Nanobody variants against a cellobiose-specific IIA component

The target was the cellobiose-specific IIA component of a PTS system from Eubacteriales, with the sequence: MEMNEMVIFGIISNAGNARGFAYEAIEAAEKSEFEKADALLKEGHEAIGEAHKFQTEMIHAEAQGNHIEFNIILVHAQDHLMTAMSELNMAEKFIKLYRKMEEKCGGSK

The starting binder was this nanobody, numbered sequentially along its chain: EVQLVESGGGLVQAGGSLGLSCSASGLTLSRYIVGWYRQAPGKQREFVARIAGNGLTDYADTVKGRFTISRDNAKNTVYLQMNSLKPEDTAVYYCSSIRNPEDEYWGQGTLVTVSS

All structures and binding effects described here were computed, and none was measured.

The variant p.Arg50Asp/p.Asp58Glu/p.Asn100Phe came out far behind the starting design, the initial reference, in the prediction. In CDR2, binder Arg50 had formed a salt bridge with target Glu2, while binder Asp58 lay close to the like charge of target Glu5. In CDR3, Asn100 had hydrogen-bonded to target Glu50. The variant could not be placed reliably. Extra negative charge beside an acidic patch was a plausible cause, but the edits could not be separated.

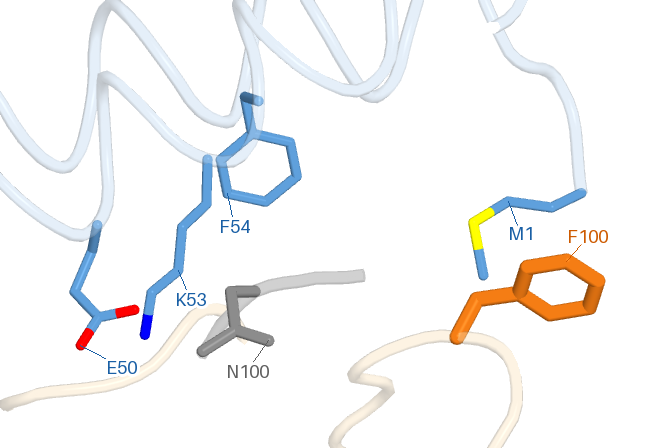
The edit p.Asn100Phe is laid onto the reference pose near target Glu50, Lys53 and Phe54, with the old side chain gray, the new one orange and target residues blue. Only one of the repeated predictions is pictured each time, with dashes for its possible hydrogen bonds; the text follows the consensus of the predictions, so the two can differ.

With p.Leu56Trp/p.Arg99His/p.Pro101Trp, the modelled interaction got much weaker. Binder Leu56 in CDR2 had rested against target Phe9 and Ile12. In CDR3, Arg99 had paired with target Glu46 and Glu50, and Pro101 had nestled against target Lys53, Phe54 and Glu57. No dependable pose emerged, perhaps because the bulky tryptophans crowded these sites.

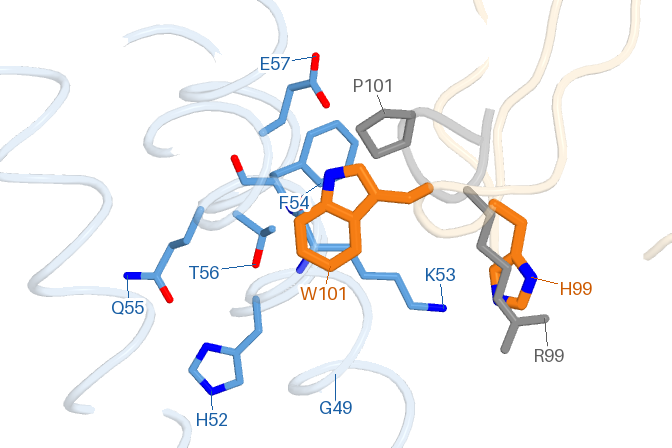
The edits p.Arg99His/p.Pro101Trp are laid onto the reference pose near target Lys53, Phe54 and Glu57.

The combination p.Gly53Ser/p.Pro101Leu/p.Glu104Asp also fell far behind in the prediction. Binder Gly53 in CDR2 had only grazed target Asn17, and Glu104 in CDR3 had no steady partner, so Pro101 supplied the main contacts at stake. The new placement was uncertain. Glycine permits unusual backbone angles and proline restricts them, so either replacement might have reshaped a loop.

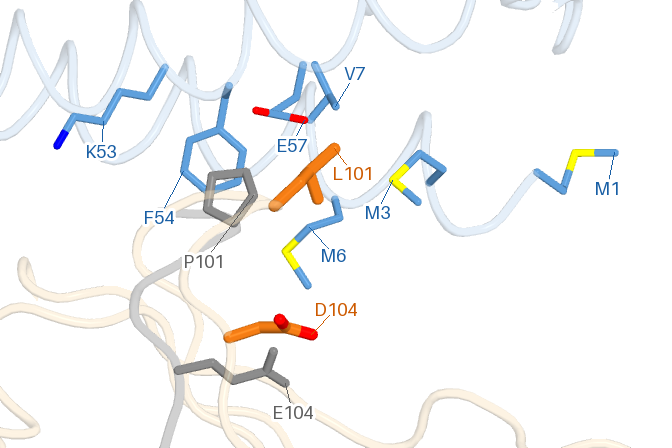
The edits p.Pro101Leu/p.Glu104Asp are shown with target Met6, Lys53, Phe54 and Glu57.

On its own, p.Arg50Tyr made the modelled interaction much weaker and left the pose unresolved. Besides pairing with target Glu2, the arginine had lain against target Met6 and Phe9. Tyrosine offered a nonpolar surface but no charge. Together with the earlier aspartate, this suggested that the site preferred a long, flexible, positive side chain.

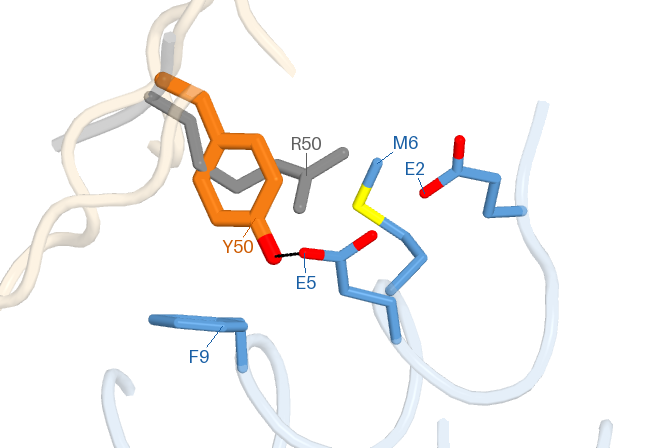
The edit p.Arg50Tyr is shown with target Glu2, Glu5, Met6 and Phe9.

For p.Ser30Thr/p.Asn100Phe/p.Pro101Leu, the prediction put the variant far behind. Binder Ser30 in CDR1 had merely brushed target Asn17, whereas Asn100 and Pro101 had held CDR3 against the helix carrying target Glu50 and Lys53. No trustworthy complex was obtained. Phenylalanine could not reproduce the asparagine's side-chain hydrogen bond, although that was only one possible cause.

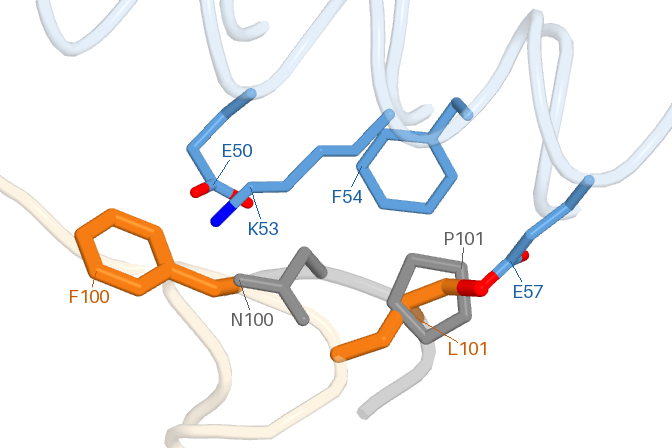
The edits p.Asn100Phe/p.Pro101Leu are shown with target Glu50, Lys53, Phe54 and Glu57.

The single edit p.Ala52Tyr greatly weakened the modelled interaction. Binder Ala52 in CDR2 had fitted its methyl group against target Phe9 and Ser13, and the tyrosine variant had no reliable placement. The likely reason was lack of room for a ring where the loop closely approached the target helix.

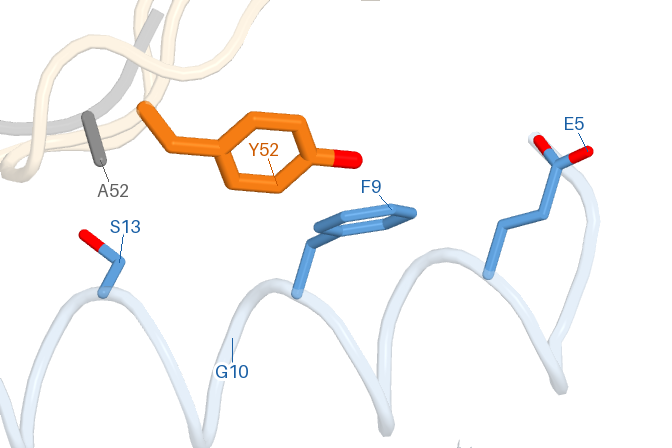
The edit p.Ala52Tyr is shown with target Phe9, Gly10 and Ser13.

The variant p.Arg50Tyr/p.Ala52Tyr/p.Pro101Ile came out far behind in the prediction. It altered binder residues that had touched target Phe9 and, in CDR3, target Phe54, and its pose remained doubtful. Each tyrosine had already been damaging alone, so the result said little about the isoleucine.

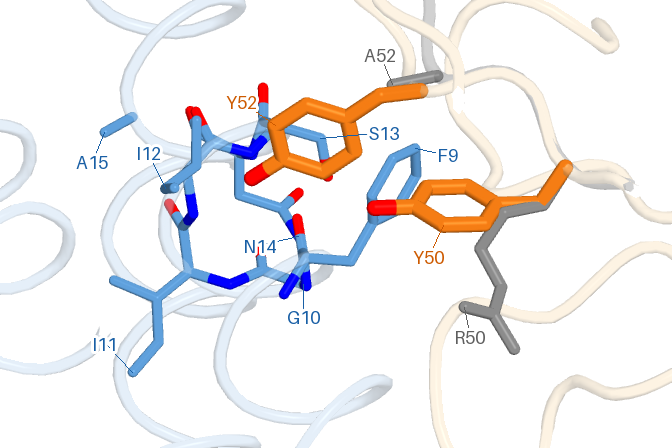
The edits p.Arg50Tyr/p.Ala52Tyr are laid onto the reference pose near target Phe9, Ile12 and Ser13.

With p.Ile51Leu/p.Asn100Asp/p.Pro101Ala, the modelled interaction again got much weaker. Binder Ile51 in CDR2 had made only marginal contact with target Phe9. Aspartate replaced the hydrogen-bond donor facing target Glu50 with a like charge, and alanine removed the proline ring beside target Phe54. Either could have contributed, but no firm pose was available to check.

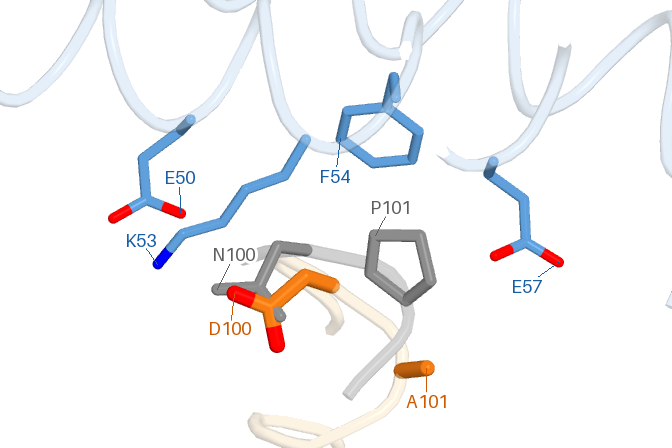
The edits p.Asn100Asp/p.Pro101Ala are laid onto the reference pose near target Glu50, Lys53 and Phe54.

The prediction placed p.Arg31Asn behind the reference, though less severely than the preceding variants. Binder Arg31 in CDR1 had lain along target Phe21 and formed a salt bridge with target Glu43. The variant's placement was unreliable, but a shorter, neutral side chain probably lacked the reach and charge for that role.

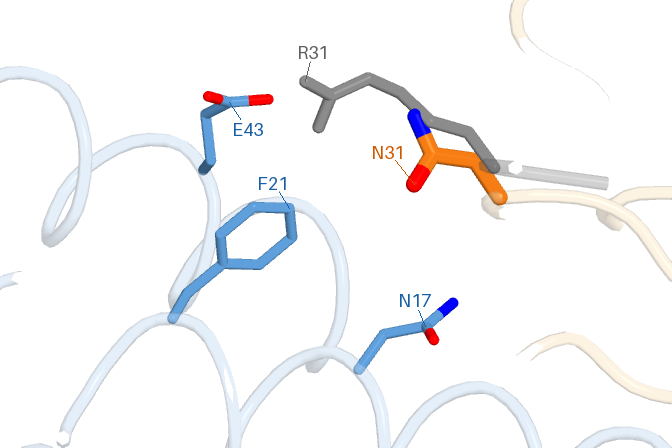
The edit p.Arg31Asn is shown with target Asn17, Phe21 and Glu43.

The modelled interaction got much weaker with p.Ile98Phe. Binder Ile98 in CDR3 had made a nonpolar contact with target Met6, and no convincing pose was found with phenylalanine. Because both side chains are hydrophobic, size or shape was the likelier problem.

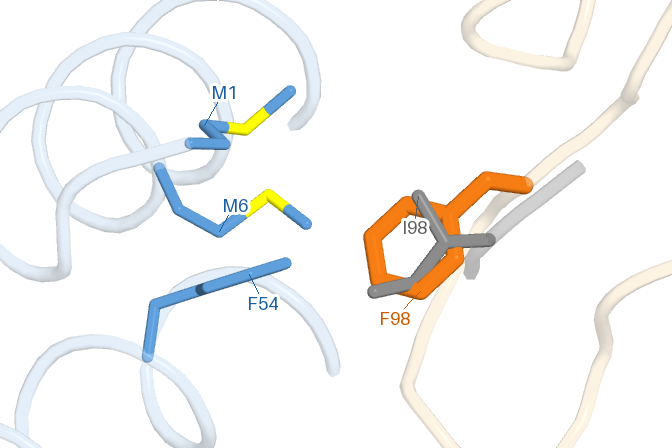
The edit p.Ile98Phe is shown with target Met1, Met6 and Phe54.

The edit p.Arg99Lys came out about level with the reference in the prediction. Lysine still leaned on target Glu50 but lacked the arginine's salt bridges to target Glu46 and Glu50. Those bridges apparently added little, perhaps because exposed charges are already well stabilized by water. The edit was not kept.

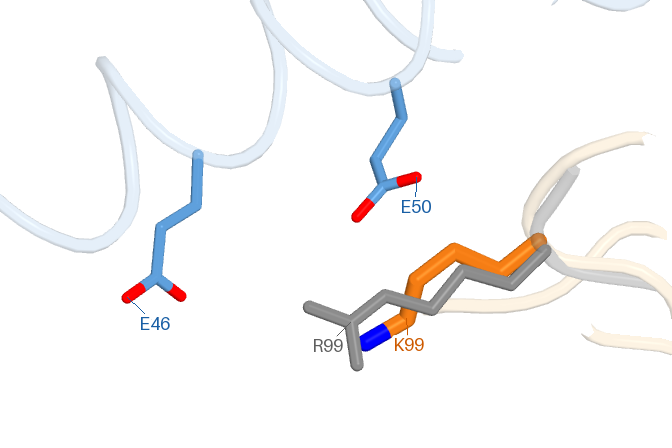
The edit p.Arg99Lys is shown with target Glu46 and Glu50.

The variant p.Leu56Trp/p.Ile98Leu/p.Arg99Ile finished far behind in the prediction. The original binder residues had contacted target Phe9 and Ile12, Met6, and Glu46 and Glu50, respectively, and the variant could not be positioned with confidence. Trp56 had now appeared twice in weaker variants, which cast suspicion on it without isolating its effect.

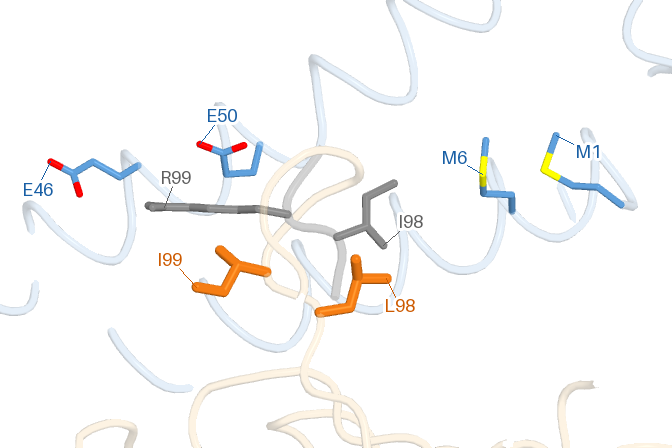
The edits p.Ile98Leu/p.Arg99Ile are shown with target Met6, Glu46 and Glu50.

With p.Asn54Arg, the modelled interaction got stronger. Binder Asn54 in CDR2 had only skimmed target Ile12, Ser13, Gly16 and Asn17. Arginine lay along target Asn17 and Gly20 and reached a salt bridge with target Glu24, while binder Ile33 gained contact with target Met6. Glycine leaves a helix surface open, which probably let the long side chain settle on its way to the acid. This variant became the reference.

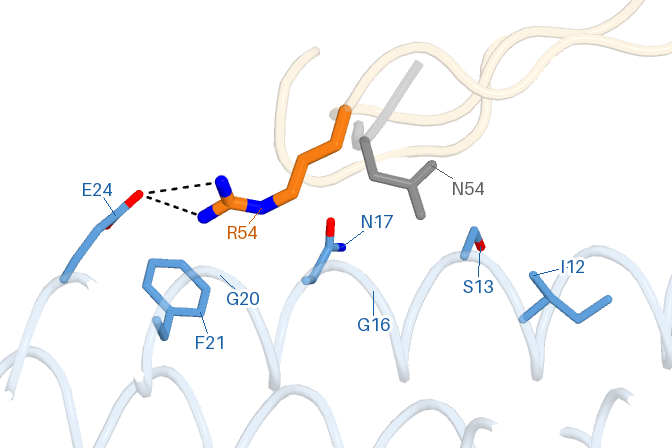
The edit p.Asn54Arg is shown with target Gly16, Asn17, Gly20 and Glu24.

Adding p.Thr57Glu left the modelled interaction essentially unchanged. Both threonine and glutamate at this CDR2 position only grazed target Phe9, so the new charge seemed to have little to act on. The edit was not carried forward.

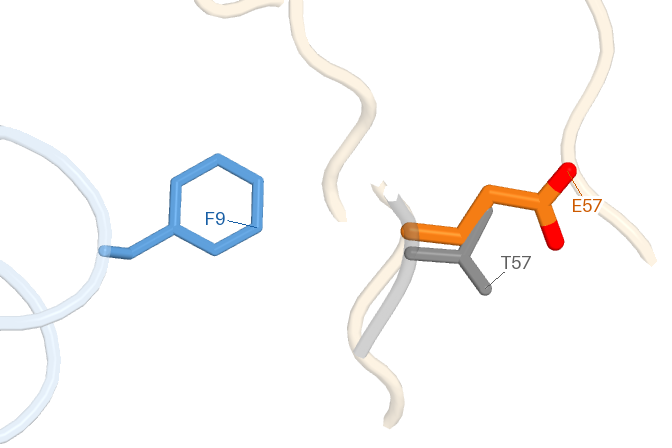
The edit p.Thr57Glu is shown with target Phe9.

The variant p.Arg99Leu came out roughly even with the reference in the prediction. In this reference, binder Arg99 lay against target Glu50 and formed a salt bridge with it. Leucine gave up the bridge but kept the close contact. As with lysine, covering the glutamate appeared to matter more than pairing with its charge. The reference stayed as it was.

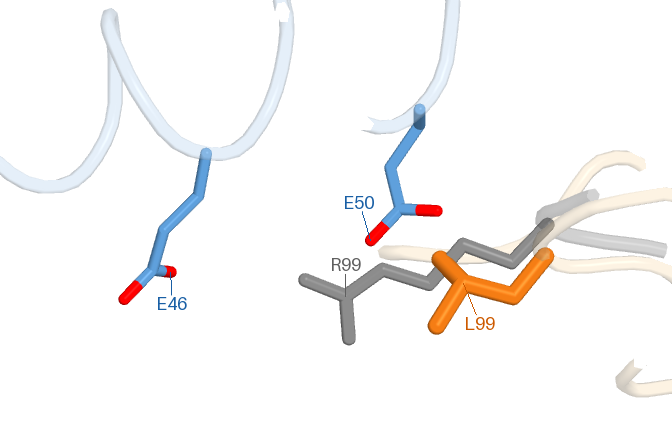
The edit p.Arg99Leu is shown with target Glu46 and Glu50.

The combination p.Ile33Leu/p.Arg99Leu/p.Glu104Tyr came out far ahead in the prediction and became the reference. In CDR1, Leu33 kept the isoleucine's contacts with target Phe9 and Ser13 but lost the one with target Met6. Binder Tyr104 now lay against that methionine, a suitable partner for an aromatic ring, whereas the glutamate had made no steady contact. Leu99 stayed on target Glu50 and added a backbone hydrogen bond to target Asn14.

Elsewhere, binder Arg31 gained a backbone hydrogen bond to target Asn17, binder Arg50 a salt bridge with target Glu5, and binder Arg54 a contact with target Gly16, while binder Ala52 and Leu56 lost theirs with target Phe9. Since Leu99 alone had changed little, the gain probably needed Leu33, Tyr104 or both, but neither was tested separately.

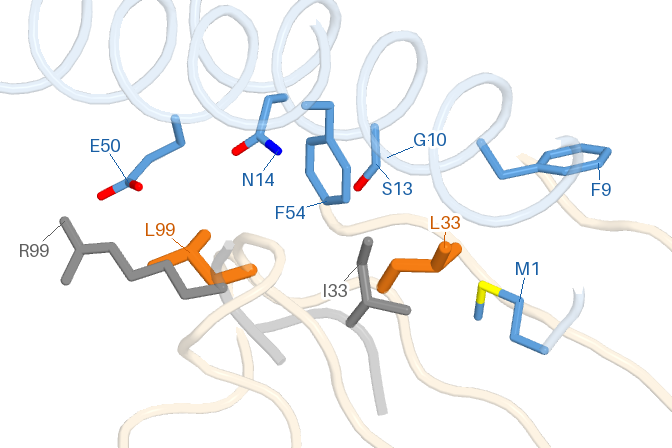
The edits p.Ile33Leu/p.Arg99Leu are shown with target Phe9, Ser13, Asn14 and Glu50.

With p.Arg31Gln/p.Gly53Thr/p.Asn100Arg, the modelled interaction got much weaker, and the edits were discarded. Binder Arg31 had paired with target Glu43, Gly53 had made a backbone hydrogen bond to target Ser13, and Asn100 had hydrogen-bonded to target Glu50. No reliable pose remained. The loss of charge at position 31 echoed the asparagine variant, though crowding by threonine or arginine could also have contributed.

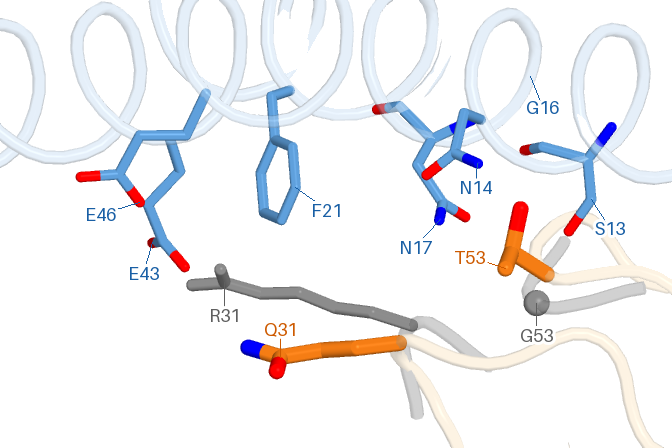
The edits p.Arg31Gln/p.Gly53Thr are laid onto the reference pose near target Ser13, Asn17, Phe21 and Glu43.

The best design overall carried p.Ile33Leu/p.Asn54Arg/p.Arg99Leu/p.Glu104Tyr. It came out far ahead of the start in the prediction, although confidence in its modelled interface was only moderate.

Its sequence was: EVQLVESGGGLVQAGGSLGLSCSASGLTLSRYLVGWYRQAPGKQREFVARIAGRGLTDYADTVKGRFTISRDNAKNTVYLQMNSLKPEDTAVYYCSSILNPEDYYWGQGTLVTVSS

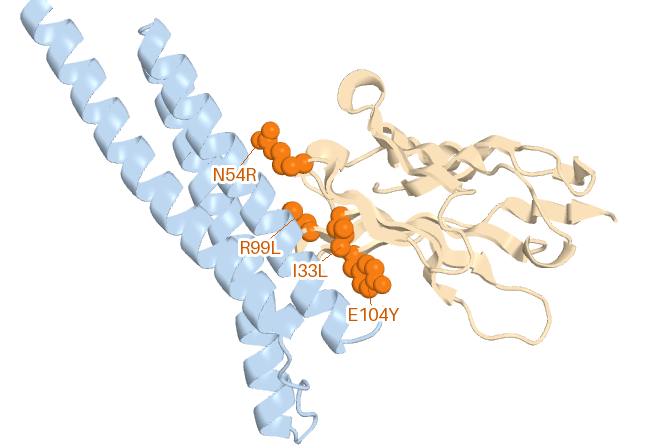
The whole final complex is shown with the target pale blue, the binder pale orange and the side chains that differ from the start as orange spheres.

For this target, the predictions favored arginines at binder positions 31, 50 and 54, reaching target Glu43, Glu5 and Glu24. They favored nonpolar contacts around target Met6, Phe9, Ser13 and Phe54, supplied by binder Ala52 and Ile98 and, as part of a combination, Leu33 and Tyr104. Position 99 accepted arginine, lysine or leucine against target Glu50, so it did not need a charge.

The predictions also favored retaining binder Gly53 next to target Ser13, Asn100 as a hydrogen-bond donor to target Glu50, and Pro101 against target Phe54, although these were only ever changed alongside other residues. The clearest things to avoid were aromatic rings at binder positions 50, 52 and 98 and a short, neutral side chain at position 31.